Biochemist: What surface does the binder cover on this target, a bacterial transposase DDE domain-containing protein?

Structural biologist: A largely helical face, bordered by a short strand and loops, including the C-terminal tail. Every structure and outcome here is computed, with no measurement behind it.

Biochemist: The target sequence is: MDDPLHLVDGFPVPVCVITRARRCVRFSAVSDYGHCAAKDITYYGLHGHLLVSSSGVITRLTLSAANIDERQALWELTERLAGRLIGDKGYLSAALRADLAEVHVELQTPYRSNMIDTRDPAFGAHLQRTRRLIETVIGQLTERFHIQTVRARDLWHLTARMARKVLAHTLAIWINRSLGRPDLQFEGLITVG

The starting design, a helical minibinder, is: DEYEERKRKLLEWFEENPELKEQAKEAIRTFFGIEDKEEAEEEFEEVVEDFLENFFGPDRRRR

Predicted structure:
Amino acid sequence: MDDPLHLVDGFPVPVCVITRARRCVRFSAVSDYGHCAAKDITYYGLHGHLLVSSSGVITRLTLSAANIDERQALWELTERLAGRLIGDKGYLSAALRADLAEVHVELQTPYRSNMIDTRDPAFGAHLQRTRRLIETVIGQLTERFHIQTVRARDLWHLTARMARKVLAHTLAIWINRSLGRPDLQFEGLITVG
Amino acid sequence: DEYEERKRKLLEWFEENPELKEQAKEAIRTFFGIEDKEEAEEEFEEVVEDFLENFFGPDRRRR
Repeated sequence: MDDPLHLVDGFPVPVCVITRARRCVRFSAVSDYGHCAAKDITYYGLHGHLLVSSSGVITRLTLSAANIDERQALWELTERLAGRLIGDKGYLSAALRADLAEVHVELQTPYRSNMIDTRDPAFGAHLQRTRRLIETVIGQLTERFHIQTVRARDLWHLTARMARKVLAHTLAIWINRSLGRPDLQFEGLITVG
Repeated sequence: DEYEERKRKLLEWFEENPELKEQAKEAIRTFFGIEDKEEAEEEFEEVVEDFLENFFGPDRRRR
């Protein structure tokens, strides 16, 4: 059963070392150069896009070339989606918000620091708290599940292996719930009787 | 060894919790576009192995 609240964010998926990108032919038809603003680095490969429920469960995953604008990638990710969609300021676009509203998706983002925000302060706090959730999920995927360093011979196998890591993350949540543990507390999970 | 024992215990746990196993198999069918239930069962074991690798990693337990 789908939540009316969804979170979206992305992460880089490098497919080879940047200095060897010209020789990296395995994924060349689907890859390009991208920039990771968080680390201020350039990479070559793909960009992963996640949709996460308000409880932290990953509900959708898609891949695009690293140069594809995150706002453009949203259309595949939001197919047949309804409700509120929270993204970071990289998704801020009045045109995109209007287009998504026509298909029953209410896009919500923080404003940039140079903009006046007249919205209820409780709404801003809600945005911040909710965005921390997807940041935690992505951190777990990268640090515990190693989703950024998956090796595969082609895009289909890469996507399948990344999907397995997403499902393993969901499995950990379900085990926690069955044991009465916090959903996203993975430390010590296997040792609990 | 310890990895194989943990795998066995986790699989036994899922047999004791069949509703969770069915939820996982349904999620597998949705994410992979698999309609065949036998194929989804095979993929379920692969998901369990990935789960164990990510929490206990062969490098941590074998090296």

Does F55L, in the binder's third helix, strengthen, weaken or preserve binding?

Structural biologist: Preserves it, by this estimate. The starting design has no reliable placement on the target. L55 lies against the target's R144 and F145, but there are no earlier contacts to compare. The start remains the running best.

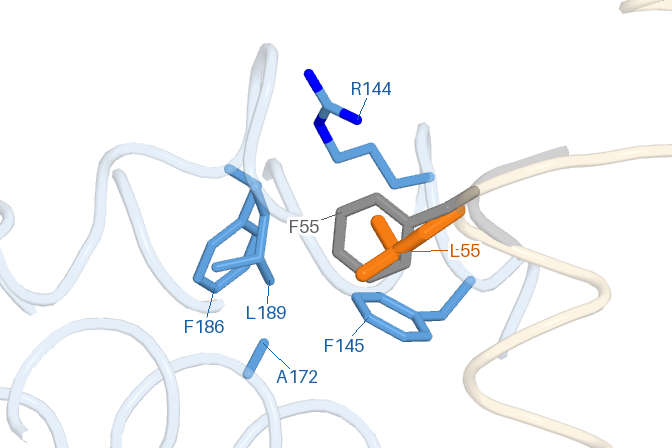
F55L near target R144, F145, A172, F186 and L189, with the old side chain gray, the new orange and the target's residues blue. Throughout, dashed lines are the polar contacts of just the one model drawn; the discussion ignores those that don't recur across predictions.

Biochemist: Does E43M, in the same helix, improve the fit?

Structural biologist: No, predicted binding is about unchanged. Methionine rests against the target's R164, offering a greasy chain but no countercharge. E43 stays.

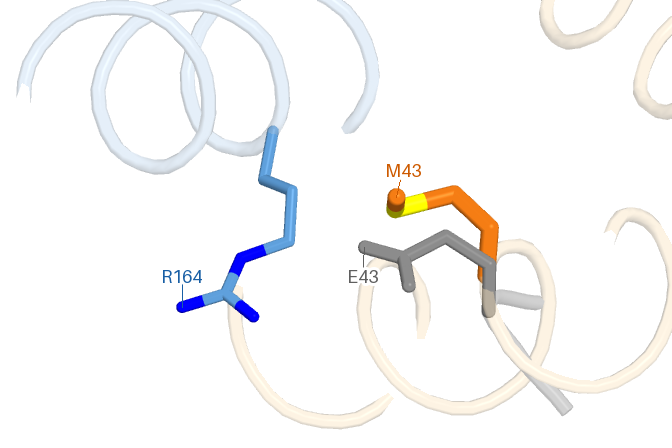
E43M beside target R164.

Biochemist: With I28F, in the second helix, is binding tighter or looser?

Structural biologist: Looser, in the prediction. Neither version settles convincingly on the target, so contacts cannot explain it. I28 stays.

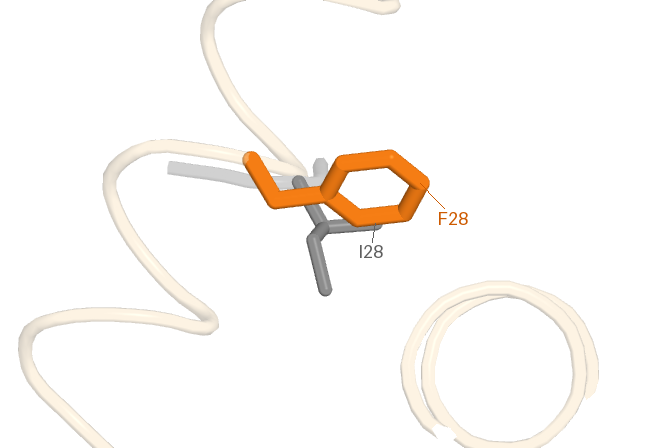
I28F, with the old binder laid onto the new pose and no target residue close enough to draw.

Biochemist: I only want swaps that improve binding. Does neighboring A27L qualify?

Structural biologist: It doesn't; predicted binding goes down. The placement is again uncertain before and after, leaving the cause unclear. A27 stays.

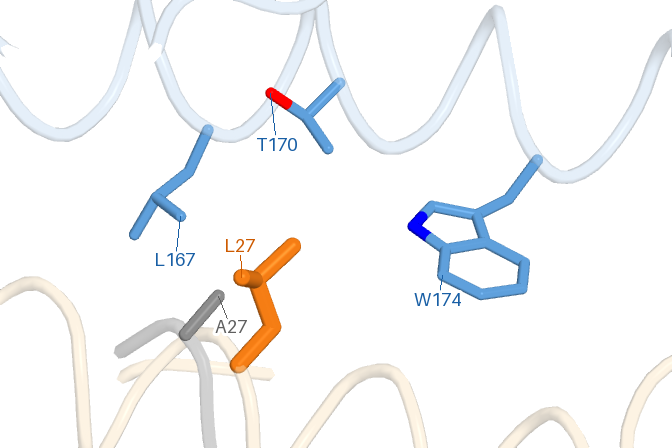
A27L near target L167, T170 and W174.

Biochemist: What does W13I, in the first helix, do to binding?

Structural biologist: Strengthens it greatly, by this estimate. The binder now has a credible placement, with I13 against the target's I190. Perhaps a compact aliphatic side chain lets the helix settle against the tail where the bulky indole does not. This is the new running best.

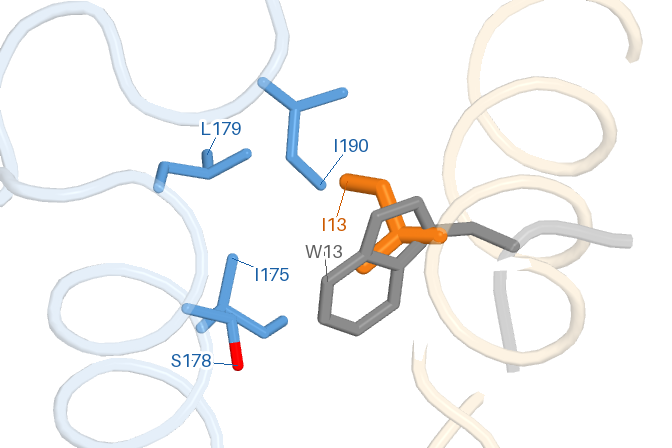
W13I near target I175, S178, L179 and I190.

Biochemist: Does D59E, in the binder's C-terminal loop, improve complementarity?

Structural biologist: No, computed binding is about the same. Neither acid keeps a lasting contact with the target, so the extra length probably has nothing to reach. D59 stays.

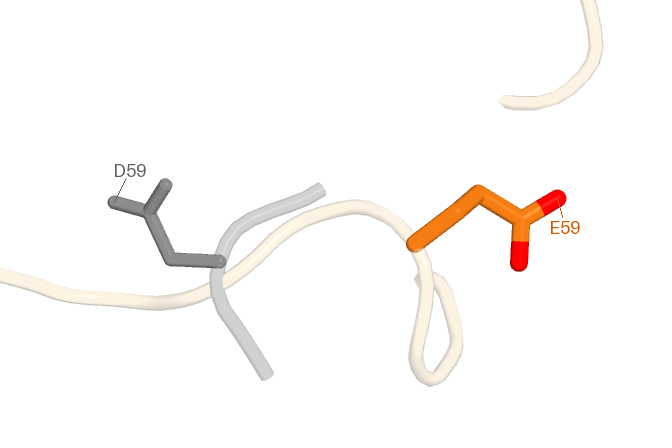
D59E, with the old binder laid onto the new pose and no target residue close enough to draw.

Biochemist: Is the R60S variant, in that same loop, tighter or looser?

Structural biologist: Neither; it is predicted to bind about as well. The binder's R60 only grazes the target's H146, and serine makes no consistent contact, so little seems at stake. R60 stays.

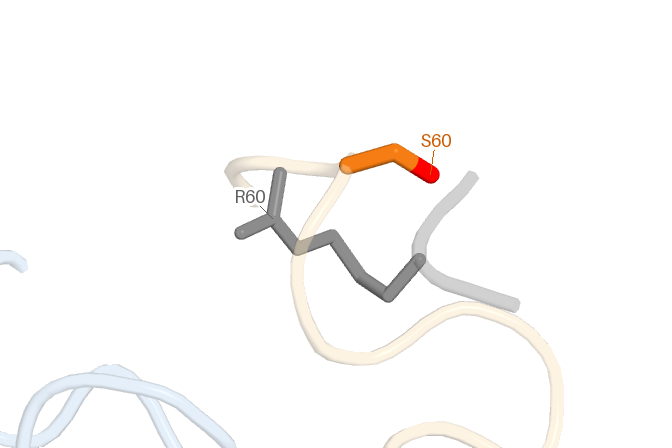
R60S, with the old binder laid onto the new pose and no target residue close enough to draw.

Biochemist: Does Q23A, in the second helix, count as an improvement?

Structural biologist: It doesn't; modelled binding drops. Both residues touch the target's W174, but a lone methyl presumably covers less of that broad ring than glutamine does. Q23 stays.

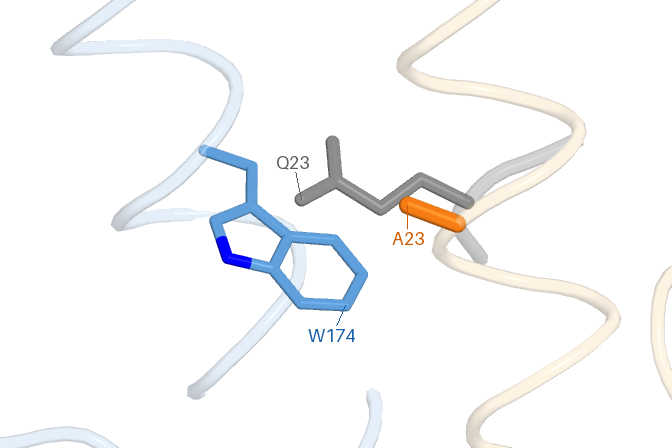
Q23A beside target W174.

Biochemist: What is your estimate for A24L, next door?

Structural biologist: Much stronger predicted binding. Alanine only brushes the target's L171 and W174, whereas leucine sits against both, probably filling a hydrophobic gap. Elsewhere, the binder's R6 gains packing on target I190 and a hydrogen bond to its backbone, while binder L20 leaves target I175. The running best is now W13I+A24L.

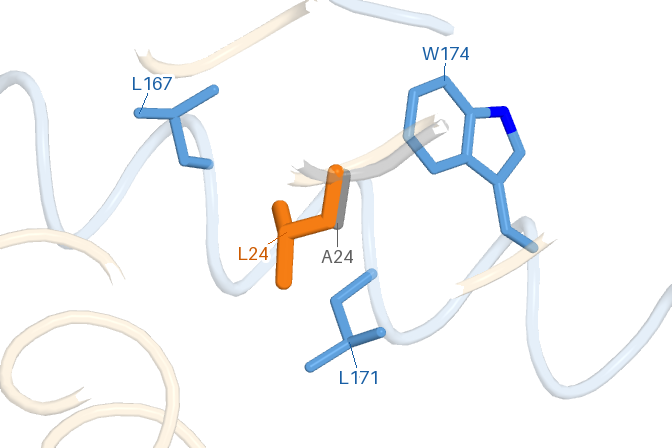
A24L near target L167, L171 and W174.

Biochemist: Does V47T, in the third helix, improve the interface?

Structural biologist: No, predicted binding worsens sharply. Valine contacts the target's R164, L167 and A168; threonine keeps only L167. The salt bridge from binder D50 to target K165 also goes, though binder E2 reaches target V192. The two side chains have similar shapes, so the likely problem is a hydroxyl in a spot suited to a methyl. V47 stays.

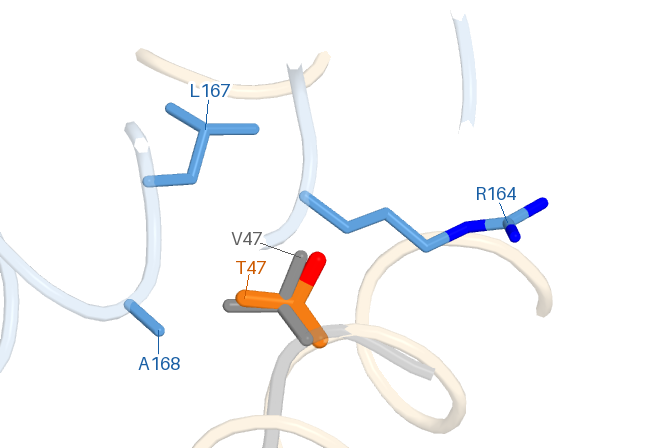
V47T near target R164, L167 and A168.

Biochemist: Does F14Y, in the first helix, bind more tightly or more loosely?

Structural biologist: Far more loosely, according to the model. Phenylalanine nestles against the target's L171, which tyrosine scarcely reaches, and binder R6 loses its hydrogen bond to the I190 backbone. The binder's K9, I13 and N17 pick up target T191, I175 and S178, respectively, without making up for it. The added hydroxyl may be hard to bury and may nudge the helix. F14 stays.

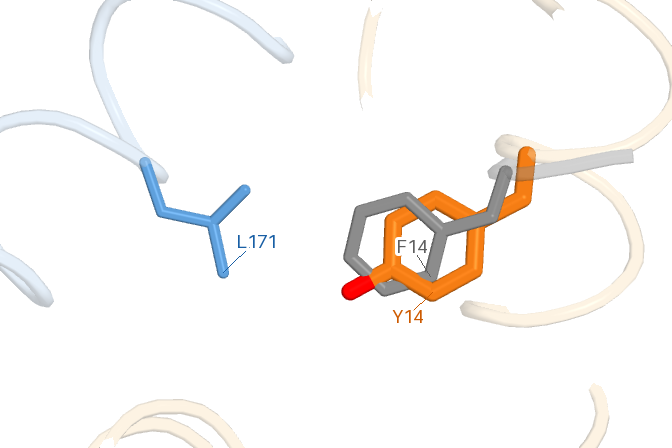
F14Y beside target L171.

Biochemist: Does F31M, in the second helix, qualify as a gain?

Structural biologist: It doesn't; predicted binding is flat. The ring spans the target's T59, R60, V166 and L167, while methionine retains only L167. The binder's E2 and K9 both gain target V192, which may offset the loss. F31 stays.

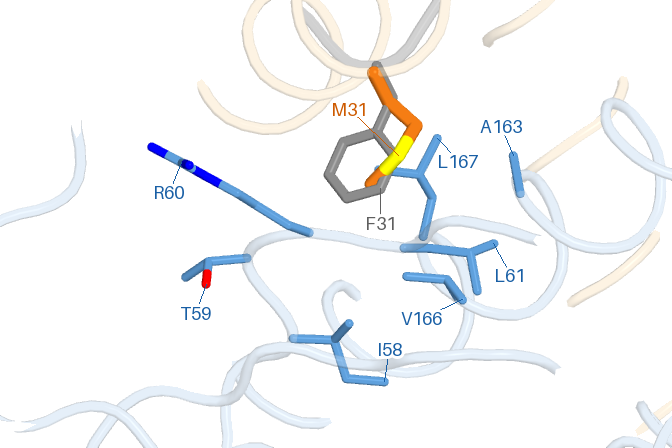
F31M near target I58, T59, R60, L61, A163, V166 and L167.

Biochemist: Does N54T, in the third helix, strengthen or weaken binding?

Structural biologist: Strengthens it, by this estimate. Both residues lie against the target's R144 and F145, and binder V47 actually loses target A168, so the contacts don't explain the gain. Threonine's methyl may suit the aromatic neighbor better than an amide does. The running best becomes W13I+A24L+N54T.

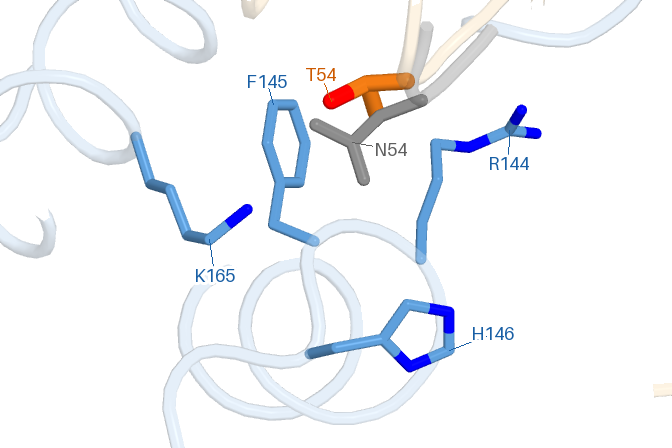
N54T near target R144, F145, H146 and K165.

Biochemist: Back in the second helix, does Q23R improve complementarity?

Structural biologist: No, predicted binding is about unchanged. Arginine keeps the contact with target W174, and binder L24, off that ring in the running best, regains it. But R23 also brings positive charge near the target's R177, and the effects may cancel. Together with Q23A, this suggests that side-chain length matters here. Q23 stays.

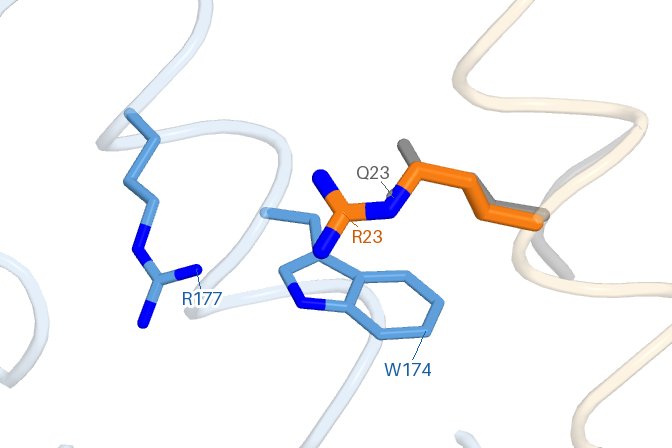
Q23R near target W174 and R177.

Biochemist: Is T30R, further along that helix, tighter or looser?

Structural biologist: Neither, as modelled. Threonine and arginine both lack a persistent partner on the target, so the position probably contributes little. T30 stays.

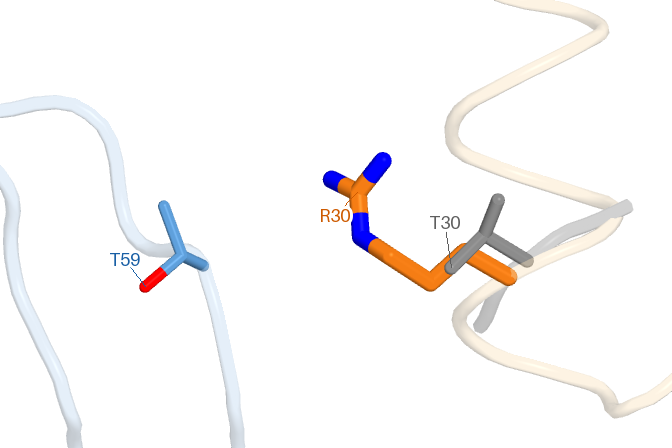
T30R near target T59.

Biochemist: Does A27R, also in that helix, make the cut?

Structural biologist: It doesn't; computed binding is flat. Alanine touches the target's W174. Arginine keeps that, adds L167 and hydrogen-bonds to the I58 backbone, but binder F56 loses target L189, perhaps an even trade. The earlier A27L sits in a different, poorly placed design, so it sets no size limit here. A27 stays.

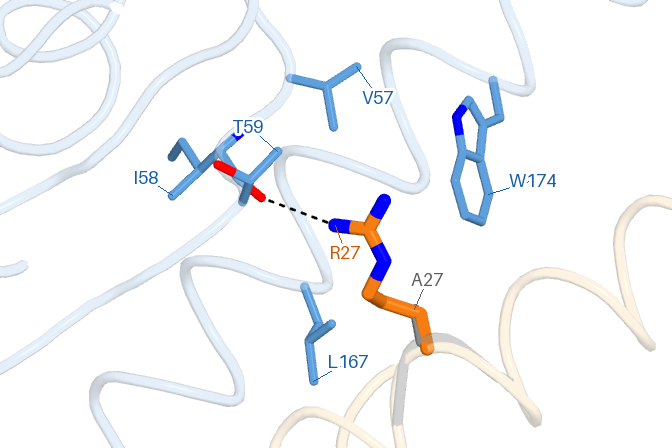
A27R near target V57, I58, T59, L167 and W174.

Biochemist: Which design is best overall?

Structural biologist: W13I+A24L+N54T, which has a confidently modelled interface and is predicted to bind far better than the start.

Its sequence is: DEYEERKRKLLEIFEENPELKEQLKEAIRTFFGIEDKEEAEEEFEEVVEDFLETFFGPDRRRR

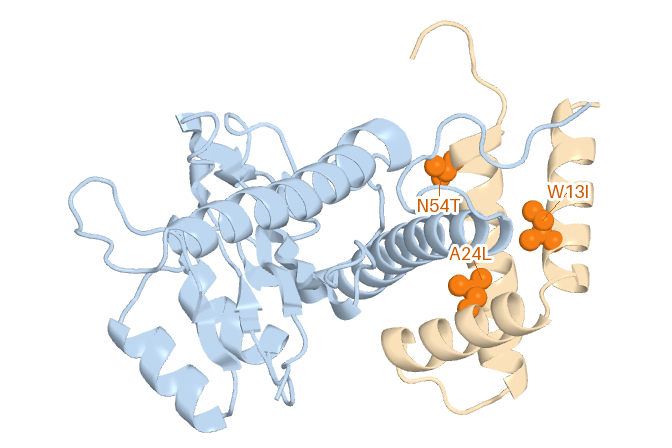
The whole final complex, with the target pale blue, the binder pale orange and the side chains that differ from the start as orange spheres.

Biochemist: So what does this target want from a binder?

Structural biologist: The predictions favor nonpolar side chains along the target's helical stripe of L167, L171 and W174. That means leucine rather than alanine at binder position 24, valine at 47 and phenylalanine at 14, with a long side chain at 23 covering W174. Against the tail's I190 they favor isoleucine over tryptophan at 13, and beside R144 and F145, threonine over asparagine at 54.

The binder's F31, F32, F51, F55 and F56 extend the modelled hydrophobic surface, although methionine is tolerated at 31, as is leucine at 55 in the starting design, and the others are untested. Polar contacts frame it: binder E43 and D50 pair with target R164 and K165, and binder R6 and K9 hydrogen-bond to the backbone of target I190 and T191.

The predictions argue against adding a hydroxyl at binder position 14 or 47, trimming 23 to alanine and, at least in the starting design, A27L or I28F. They show no gain from the swaps at 30, 59 and 60, which lie largely clear of the target.